The target is the bacterial large ribosomal subunit protein uL11.

Target sequence: MAKKVEKIIKLNLPAGSATPAPPIGPILGGAGINMMEFLKQYNDATKDQRGQIIPAELTIYKDKSFDFVLKLPPVSDLIKQELKLKKGSSTPKTEVVGTLTNKQIKQIAEKKMPDLNTNNLDQAIKTIKGTARSMGVKIQE

Starting minibinder sequence: SKEELKKELKELREEFIRARKEKRESYREWRNRARSGDPPPPYPNVDPEDLMEVYKMTAEELRKKEETQLKYMMEFYKKEVEKLKKKYQ

The two are predicted to dock like this:
Amino acid sequence: MAKKVEKIIKLNLPAGSATPAPPIGPILGGAGINMMEFLKQYNDATKDQRGQIIPAELTIYKDKSFDFVLKLPPVSDLIKQELKLKKGSSTPKTEVVGTLTNKQIKQIAEKKMPDLNTNNLDQAIKTIKGTARSMGVKIQE
Amino acid sequence: SKEELKKELKELREEFIRARKEKRESYREWRNRARSGDPPPPYPNVDPEDLMEVYKMTAEELRKKEETQLKYMMEFYKKEVEKLKKKYQ
């Protein structure tokens, strides 16, 4: 018999060092799961990515078991990492803050694909390009 | 080796004590807010809807949840100690 989902919680946690500090302790406790089990699994899964905030989508079942899926940073953050930018442009029409190659866009799209609502790499690429343009990043064809 | 086991048991114990302290502080803060009726502070790392669900709990409900979590933390700690002992047999 399939487990019935009670709720889904999204948490932006520090990779490798998530703790029960506020508000995490009461939120996980209120959901009724074993918070130490989750935190241990999250920290083990993200220990190689310290220094990043890795979102977790936590699914809690009525029997108080749980699963979680790690999400990747937002596309804008991935673009900033690739280009070593602090910020995008506030005026993208008139200010170019960097240029992405098609290879870089494909790499970002492949990385982000599990978090996107698409099974199609071409659609993922279009999403990455759209975000790049909105932050003042040009695409090298 | 016994030295490696002792080191890992010490680290596990220190992590447990720290986590228990952080949990206790978190629940005490929230019980106090529940009693006073103060609005929740902003926490950008969680959805406001999930935050409000916990914030609506009474101080007594929070206390019960905290007691349940302490039981889970003790069970988790005991299990991890047994895993370490088995690893170094």
């Amino acid at each position: 018999m399939a487990k019935k989902v009670e709720k889904i919680i999204k948490l932006n946690l520090p990779a490798g060092s998530a703790t029960p500090a506020p508000p995490i302790g009461p939120i996980l406790g209120g959901a009724g799961i074993n918070m130490m089990e989750f935190l241990k699994q999250y920290n083990d899964a993200t220990k190689d990515q310290r220094g990043q905030i890795i979102p977790a989508e936590l699914t809690i079942y009525k029997d108080k078991s749980f699963d979680f899926v790690l999400k990747l940073p937002p596309v804008s953050d991935l673009i900033k990492q690739e280009l070593k930018l602090k910020k995008g442009s506030s005026t993208p029409k008139t200010e170019v803050v960097g240029t992405l190659t098609n290879k870089q866009i494909k790499q970002i799209a492949e990385k982000k694909m599990p978090d996107l609502n698409t099974n199609n790499l071409d659609q993922a690429i279009k999403t990455i390009k759209g975000t790049a343009r909105s932050m003042g990043v040009k695409i090298q064809e | 080796s016994k030295e490696e086991l002792k080191k890992e048991l010490k680290e596990l114990r220190e992590e447990f004590i720290r986590a228990r302290k952080e949990k206790r502080e978190s629940y005490r803060e929230w019980r106090n807010r529940a009693r006073s009726g103060d609005p929740p502070p902003p926490y950008p790392n969680v959805d406001p809807e999930d935050l409000m669900e916990v914030y609506k709990m009474t101080a007594e409900e929070l206390r019960k949840k905290e007691e349940t979590q302490l039981k889970y933390m003790m069970e988790f700690y005991k299990k991890e100690v047994e895993k370490l002992k088995k690893k170094y047999q």

All structures and outcomes here are computed, and none has been confirmed by experiment.

## Mutant 1

What does Q69N do in the binder's third helix?

It comes out behind the starting design in the prediction. Gln69 rests against the target's Gly29 and Met35 and hydrogen-bonds to the backbone of Ile33 and Met35. Asparagine keeps the amide but is one carbon shorter, which may cost it those bonds. The mutant cannot be placed reliably on the target, so the start remains the running best.

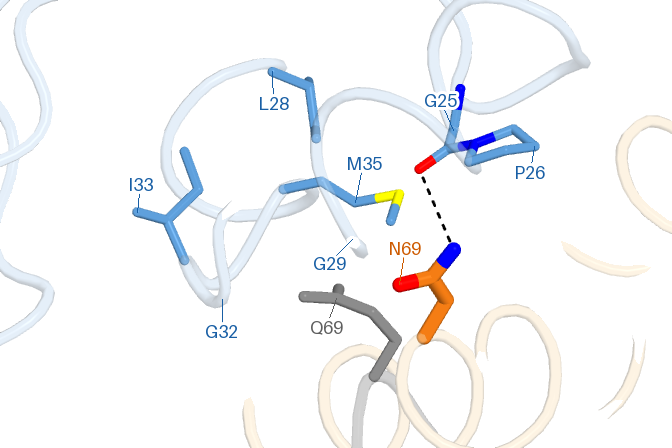
Q69N is shown near the target's Gly29, Ile33 and Met35, with the old side chain gray, the new one orange and target residues blue. In every panel, a dashed line is a polar contact in that particular model; the discussion ignores those that don't recur across predictions.

## Mutant 2

How do V54I and Q69E fare together?

The modelled interaction gets weaker. Val54, in the second helix, touches the target's Pro26 and Ile27, where isoleucine adds bulk. Glutamate at 69 cannot donate hydrogen bonds to backbone carbonyls as glutamine can. Either could be responsible, and the binder's position is too uncertain to tell.

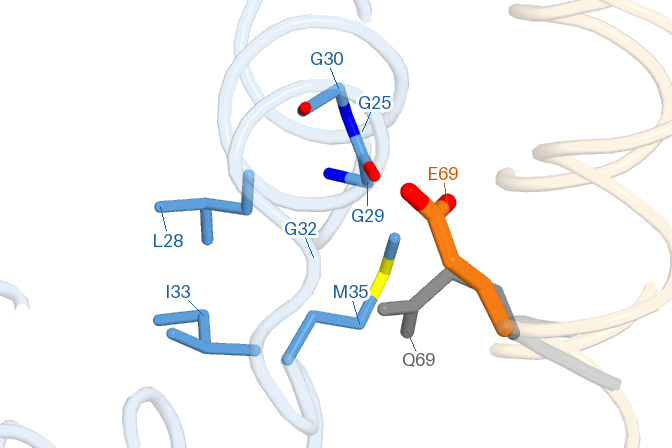
Q69E is laid onto the earlier design's pose, near the target's Gly29, Ile33 and Met35.

## Mutant 3

What happens with S26D in the first helix?

This substitution is expected to hurt. Ser26 hydrogen-bonds to the backbone of the target's Pro20 and lies against Pro22 and Pro26. No dependable pose emerges for the mutant, but aspartate would plausibly lose that bond and bring a charge among nonpolar rings.

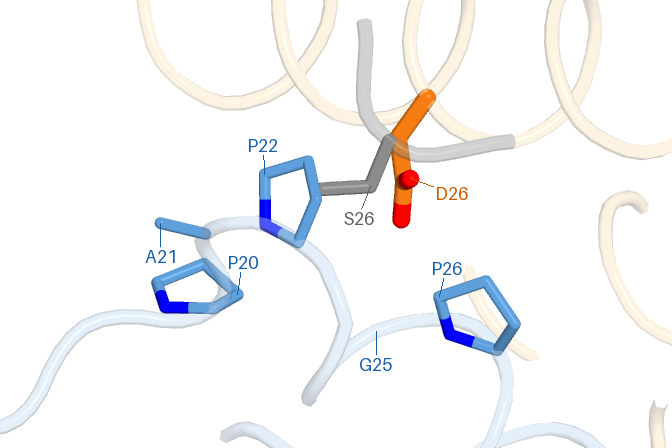
S26D appears beside the target's Pro20, Pro22 and Pro26.

## Mutant 4

And S26Y, at the same position?

Tyrosine also comes out behind in the prediction, with no trustworthy placement. Aromatic rings often stack well on proline, and tyrosine keeps a hydroxyl. That hydroxyl sits much farther out, however, probably beyond where it could bond to the target's Pro20 backbone.

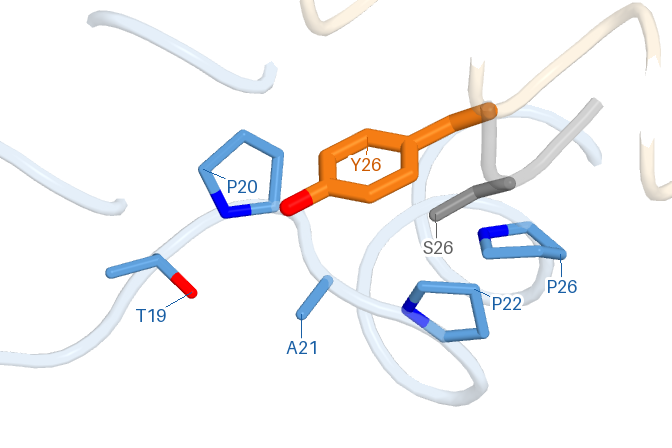
S26Y is drawn with the target's Thr19, Pro20, Pro22 and Pro26.

## Mutant 5

How does S26W compare with the running best?

The modelled interaction is weaker, and the pose again uncertain. Tryptophan offers a broad surface but needs far more room than serine. Together, the three replacements suggest that the target's prolines suit a small, neutral hydrogen-bond donor here.

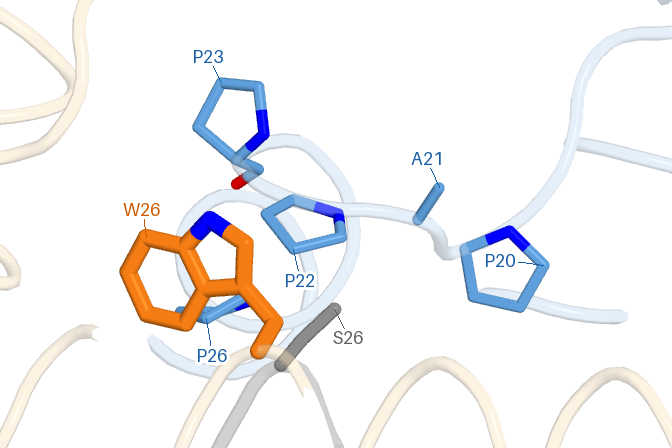
S26W is overlaid on the earlier design's pose, among the target's Pro20, Pro22, Pro23 and Pro26.

## Mutant 6

What is the effect of M73L in the third helix?

It is expected to hurt. The binder's Met73 leans on the target's Met36. Leucine is similarly hydrophobic, but its branched shape may fit less easily than a flexible, straight chain. With no reliable pose for the mutant, that remains a guess.

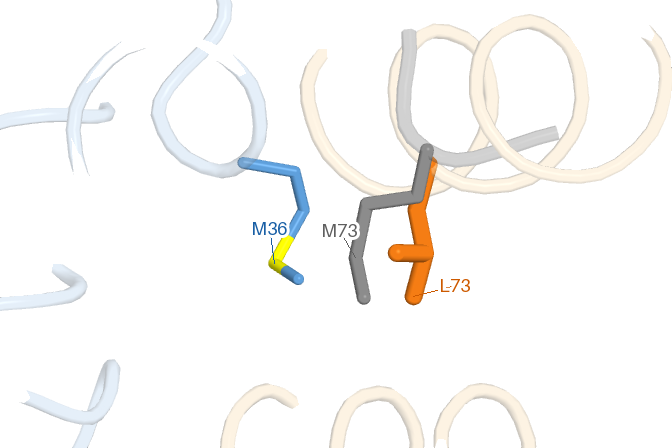
M73L is shown next to the target's Met36.

## Mutant 7

What follows from Y43W with M57N, both in binder loops?

The pair comes out behind in the prediction. Tyr43 lies against the target's Pro22 and Pro23, while Met57 only grazes Gly30. One substitution enlarges a ring and the other makes a nonpolar side chain polar. The complex is too poorly defined to separate their effects.

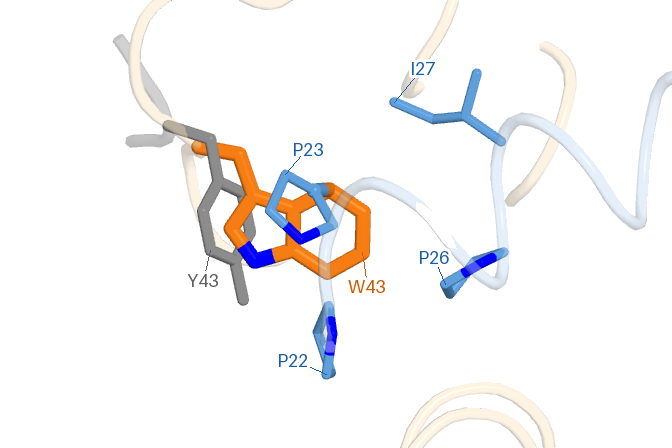
Y43W appears with the target's Pro22, Pro23, Pro26 and Ile27.

## Mutant 8

What does the charge reversal K65E do?

The modelled interaction gets weaker, and the binder has no well-defined position. Lys65, in the third helix, lies across the target's Gly29 and Gly30. These sit near the end of a helix, where exposed carbonyls may favor a positive neighbor over a negative one. The starting design is still the running best.

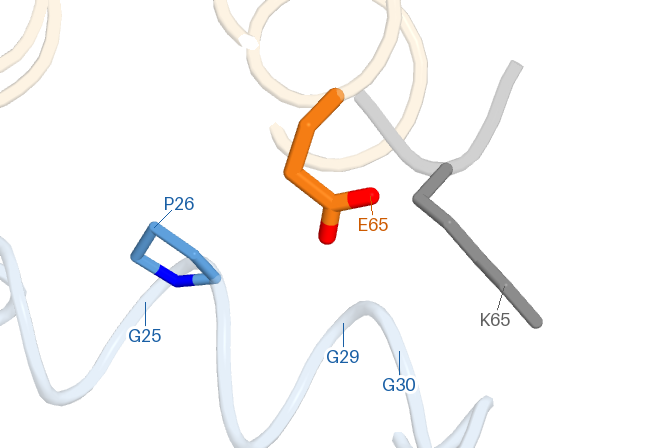
K65E is drawn near the target's Pro26, Gly29 and Gly30.

## Mutant 9

How does K23L combined with Y72M fare?

This mutant comes out ahead in the prediction and becomes the running best. In the first helix, Lys23 touches only the target's Met35, whereas Leu23 also reaches Pro20 and Gly25. In the third, Met72 keeps tyrosine's contact and backbone hydrogen bond with the target's Asn34 but loses touch with Ile33. Elsewhere, the binder's Asp50 meets the target's Ile27, and its Lys79 loses a salt bridge to Glu37. Leucine plausibly suits its nonpolar patch better than lysine, though neither substitution is tested alone.

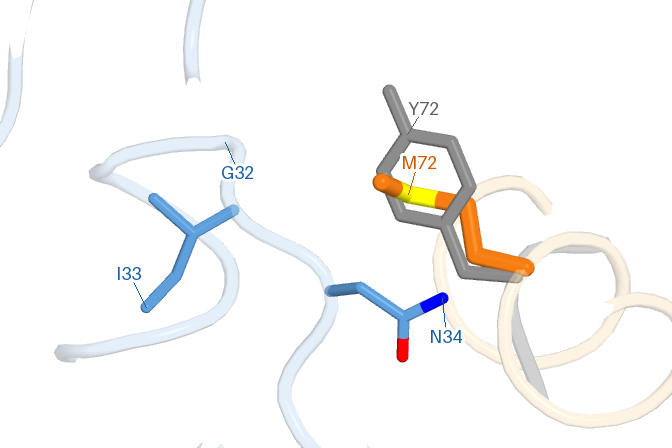
Y72M is shown beside the target's Gly32, Ile33 and Asn34.

## Mutant 10

What does E53Q do in the second helix?

The prediction is essentially unchanged, so the running best stays. Glu53 forms a salt bridge with the target's Lys7, and Gln53 replaces it with a hydrogen bond. A neutral polar partner seems to serve this lysine about as well as a charged one.

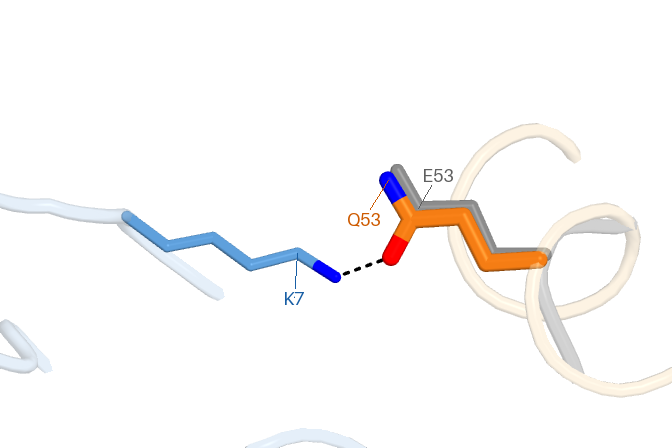
E53Q is drawn with the target's Lys7.

## Mutant 11

What comes of pairing N45P with F76W?

The mutant comes out level in the prediction and is not kept. In the binder's long loop, Pro45 preserves asparagine's contact and backbone hydrogen bond with the target's Asn12. In the third helix, Trp76 still touches the target's Met36 and Glu37 but, unlike phenylalanine, misses Lys40.

The binder's Glu29 gains contact with Pro22, while its Val46 leaves Pro23, its Asp50 leaves Ile27, and its Gln69 loses the bond to Met35. These shifts have no evident net effect.

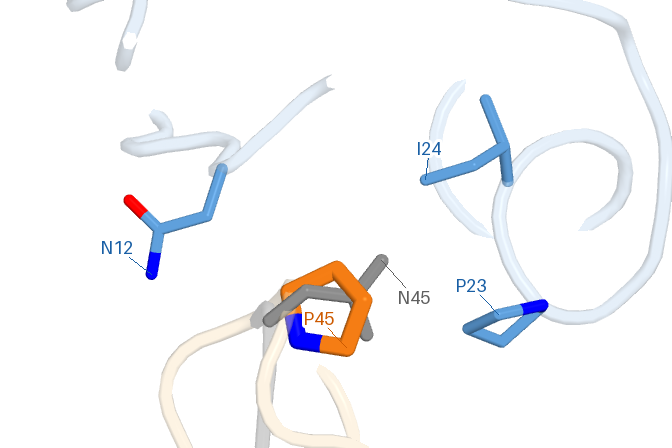
N45P appears near the target's Asn12, Pro23 and Ile24.

## Mutant 12

How do E25K and E29L, both in the first helix, perform?

The modelled interaction gets stronger, and both carry forward in the running best. Glu29 only brushes the target's Pro22, but Leu29 settles against it, a natural match of nonpolar surfaces. Position 25 makes no lasting target contact as either glutamate or lysine. Leucine offers the more visible explanation, although an indirect effect of the changed charge cannot be excluded.

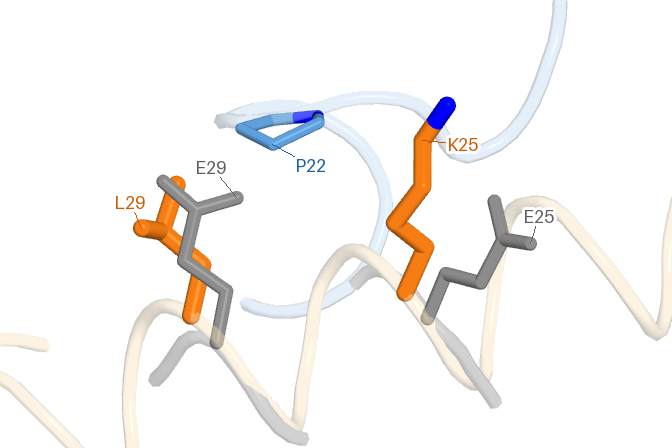
E29L and E25K are shown with the target's Pro22.

## Mutant 13

What does Q69N do in the current running best?

This time it comes out ahead in the prediction and is kept. Asn69 still rests on the target's Gly29 and Met35, but hydrogen-bonds to the backbone of Gly29 instead of Ile33 and Met35. The binder's Tyr27 loses contact with Gly25, and its Lys65 with Gly30.

The same substitution is expected to hurt the starting design, so its value depends on its surroundings. Perhaps the intervening substitutions hold the binder where the shorter amide can find a new partner, though the contacts do not establish this.

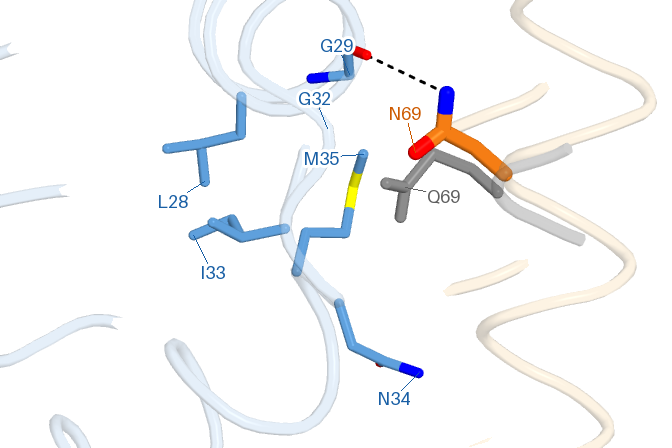
Q69N is drawn among the target's Gly29, Ile33, Asn34 and Met35.

## Mutant 14

What is the effect of A19F in the first helix?

It is expected to help, and the mutant becomes the running best. In the preceding design, Ala19 touches only the target's Pro20. Phe19 spans Thr19, Pro20, Met36 and Leu39, apparently filling a largely nonpolar hollow that alanine leaves open. The binder's Glu15 also gains contact with the target's Lys40 as Phe76 gives it up, and its Tyr77 reaches Met36.

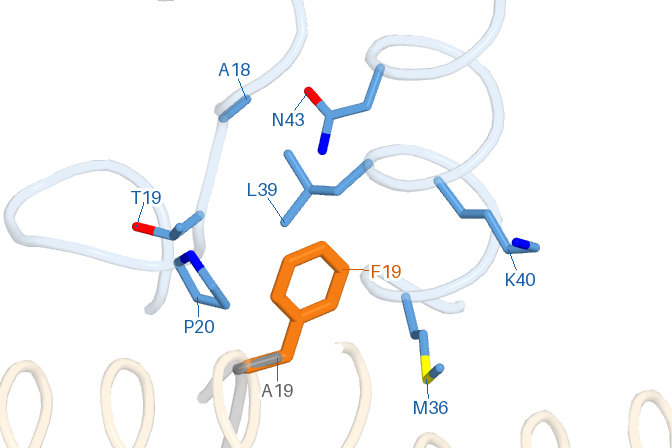
A19F is shown with the target's Thr19, Pro20, Met36 and Leu39.

## Mutant 15

What happens when L12I accompanies N45A?

The modelled interaction gets weaker, and both are dropped. Leu12, in the first helix, lies against the target's Lys40, but Ile12 makes no lasting contact. Ala45 keeps the backbone bond to the target's Asn12 while losing asparagine's packing there.

The binder's Glu15 also loses its contact and salt bridge with Lys40, and its Phe16 leaves Met36. New contacts from the binder's Glu22 to Ala21, Pro44 to Asn12 and Phe76 to Lys40 apparently do not compensate. Either substitution could be the cause.

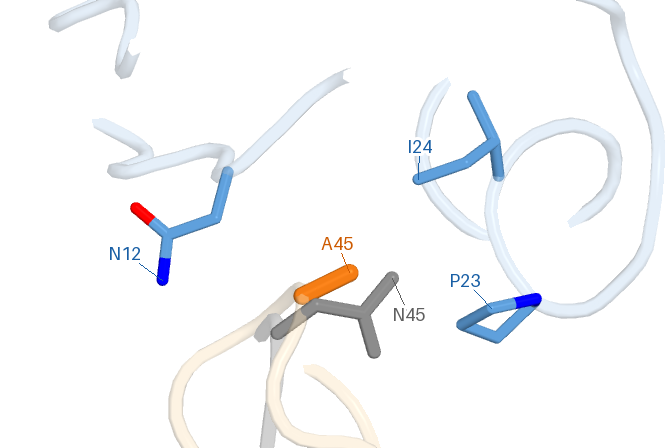
N45A appears beside the target's Asn12, Pro23 and Ile24.

## Mutant 16

How does E15F with M73S compare?

The modelled interaction holds about steady, and the running best stays. Phe15 gives up glutamate's salt bridge to the target's Lys40 but lies against Met36, Leu39 and Lys40. Ser73 keeps methionine's contact with the target's Met36 and loses Met35. Contacts also shift around the binder's Phe19, Ser26, Tyr27 and Met72. Added nonpolar packing may offset the losses, or each substitution may matter little.

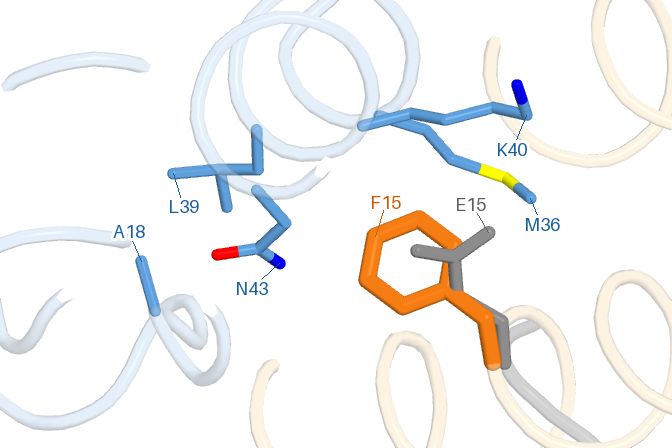
E15F is drawn near the target's Met36, Leu39 and Lys40.

## Mutant 17

What do F76L and E80R do in the third helix?

They come out behind in the prediction and are not kept. Leu76 touches the same target residues as phenylalanine: Asn34, Met36 and Glu37. Glu80 only skims the target's Lys40, and Arg80 skims Glu37 and Lys40. The binder's Glu15 loses its packing against Lys40, and its Tyr77 leaves Met36. A smaller nonpolar surface or a positive charge near Lys40 could explain the result.

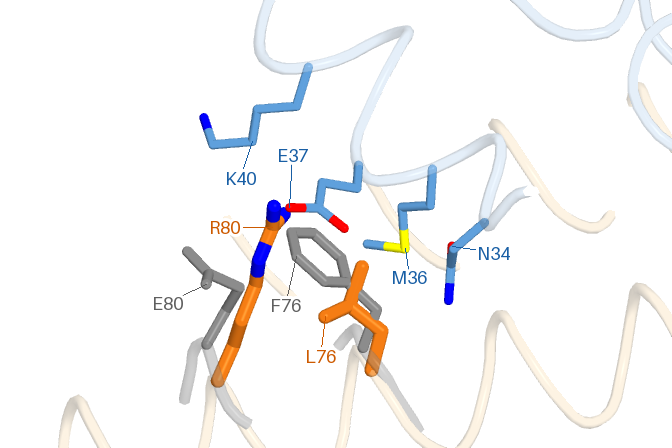
F76L and E80R are shown with the target's Asn34, Met36, Glu37 and Lys40.

## What this target wants

The overall best is mutant 14, which carries A19F, K23L, E25K, E29L, Q69N and Y72M. It comes out far ahead of the start in the prediction, with a confidently modelled interface.

Final sequence: SKEELKKELKELREEFIRFRKELRKSYRLWRNRARSGDPPPPYPNVDPEDLMEVYKMTAEELRKKEETNLKMMMEFYKKEVEKLKKKYQ

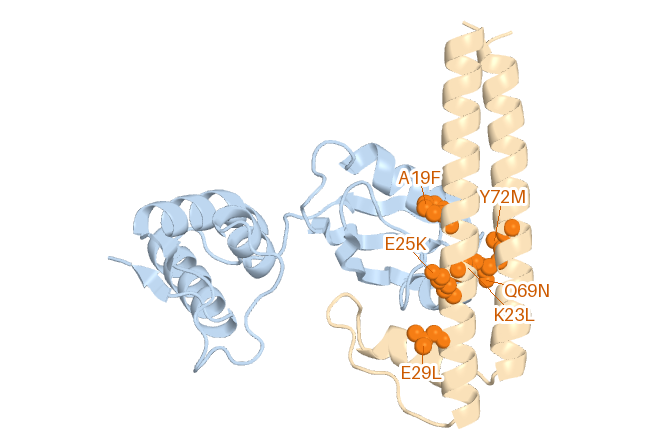
The whole final complex is shown with the target pale blue, the binder pale orange and the side chains that differ from the start as orange spheres.

The predictions favor nonpolar cover for the target's proline-rich stretch, from Pro20 to Ile27. The binder supplies it through Leu23, Tyr27, Leu29, Trp30, Tyr43, Val46 and Val54, with a small, neutral Ser26 bonding to the Pro20 backbone. They also favor hydrophobic side chains around the target's Met35, Met36 and Leu39. The binder's Phe19 has the clearest support, alongside Phe16, Met73, Phe76 and Tyr77.

The favored polar contacts are an amide at binder position 69, asparagine in the final setting, and backbone bonds from positions 45 and 72 to the target's Asn12 and Asn34. The binder's Glu15 pairs with Lys40, and its Asp50 and Glu53 with Lys7, although the charges at 15 and 53 appear replaceable.

The predictions argue against aspartate or large rings at binder position 26, glutamate at 65 and leucine at 73, all tested in the starting design. They also disfavor the pairs V54I with Q69E, Y43W with M57N, L12I with N45A, and F76L with E80R. As Q69N shows, a substitution expected to hurt can be worth retesting once other positions have changed.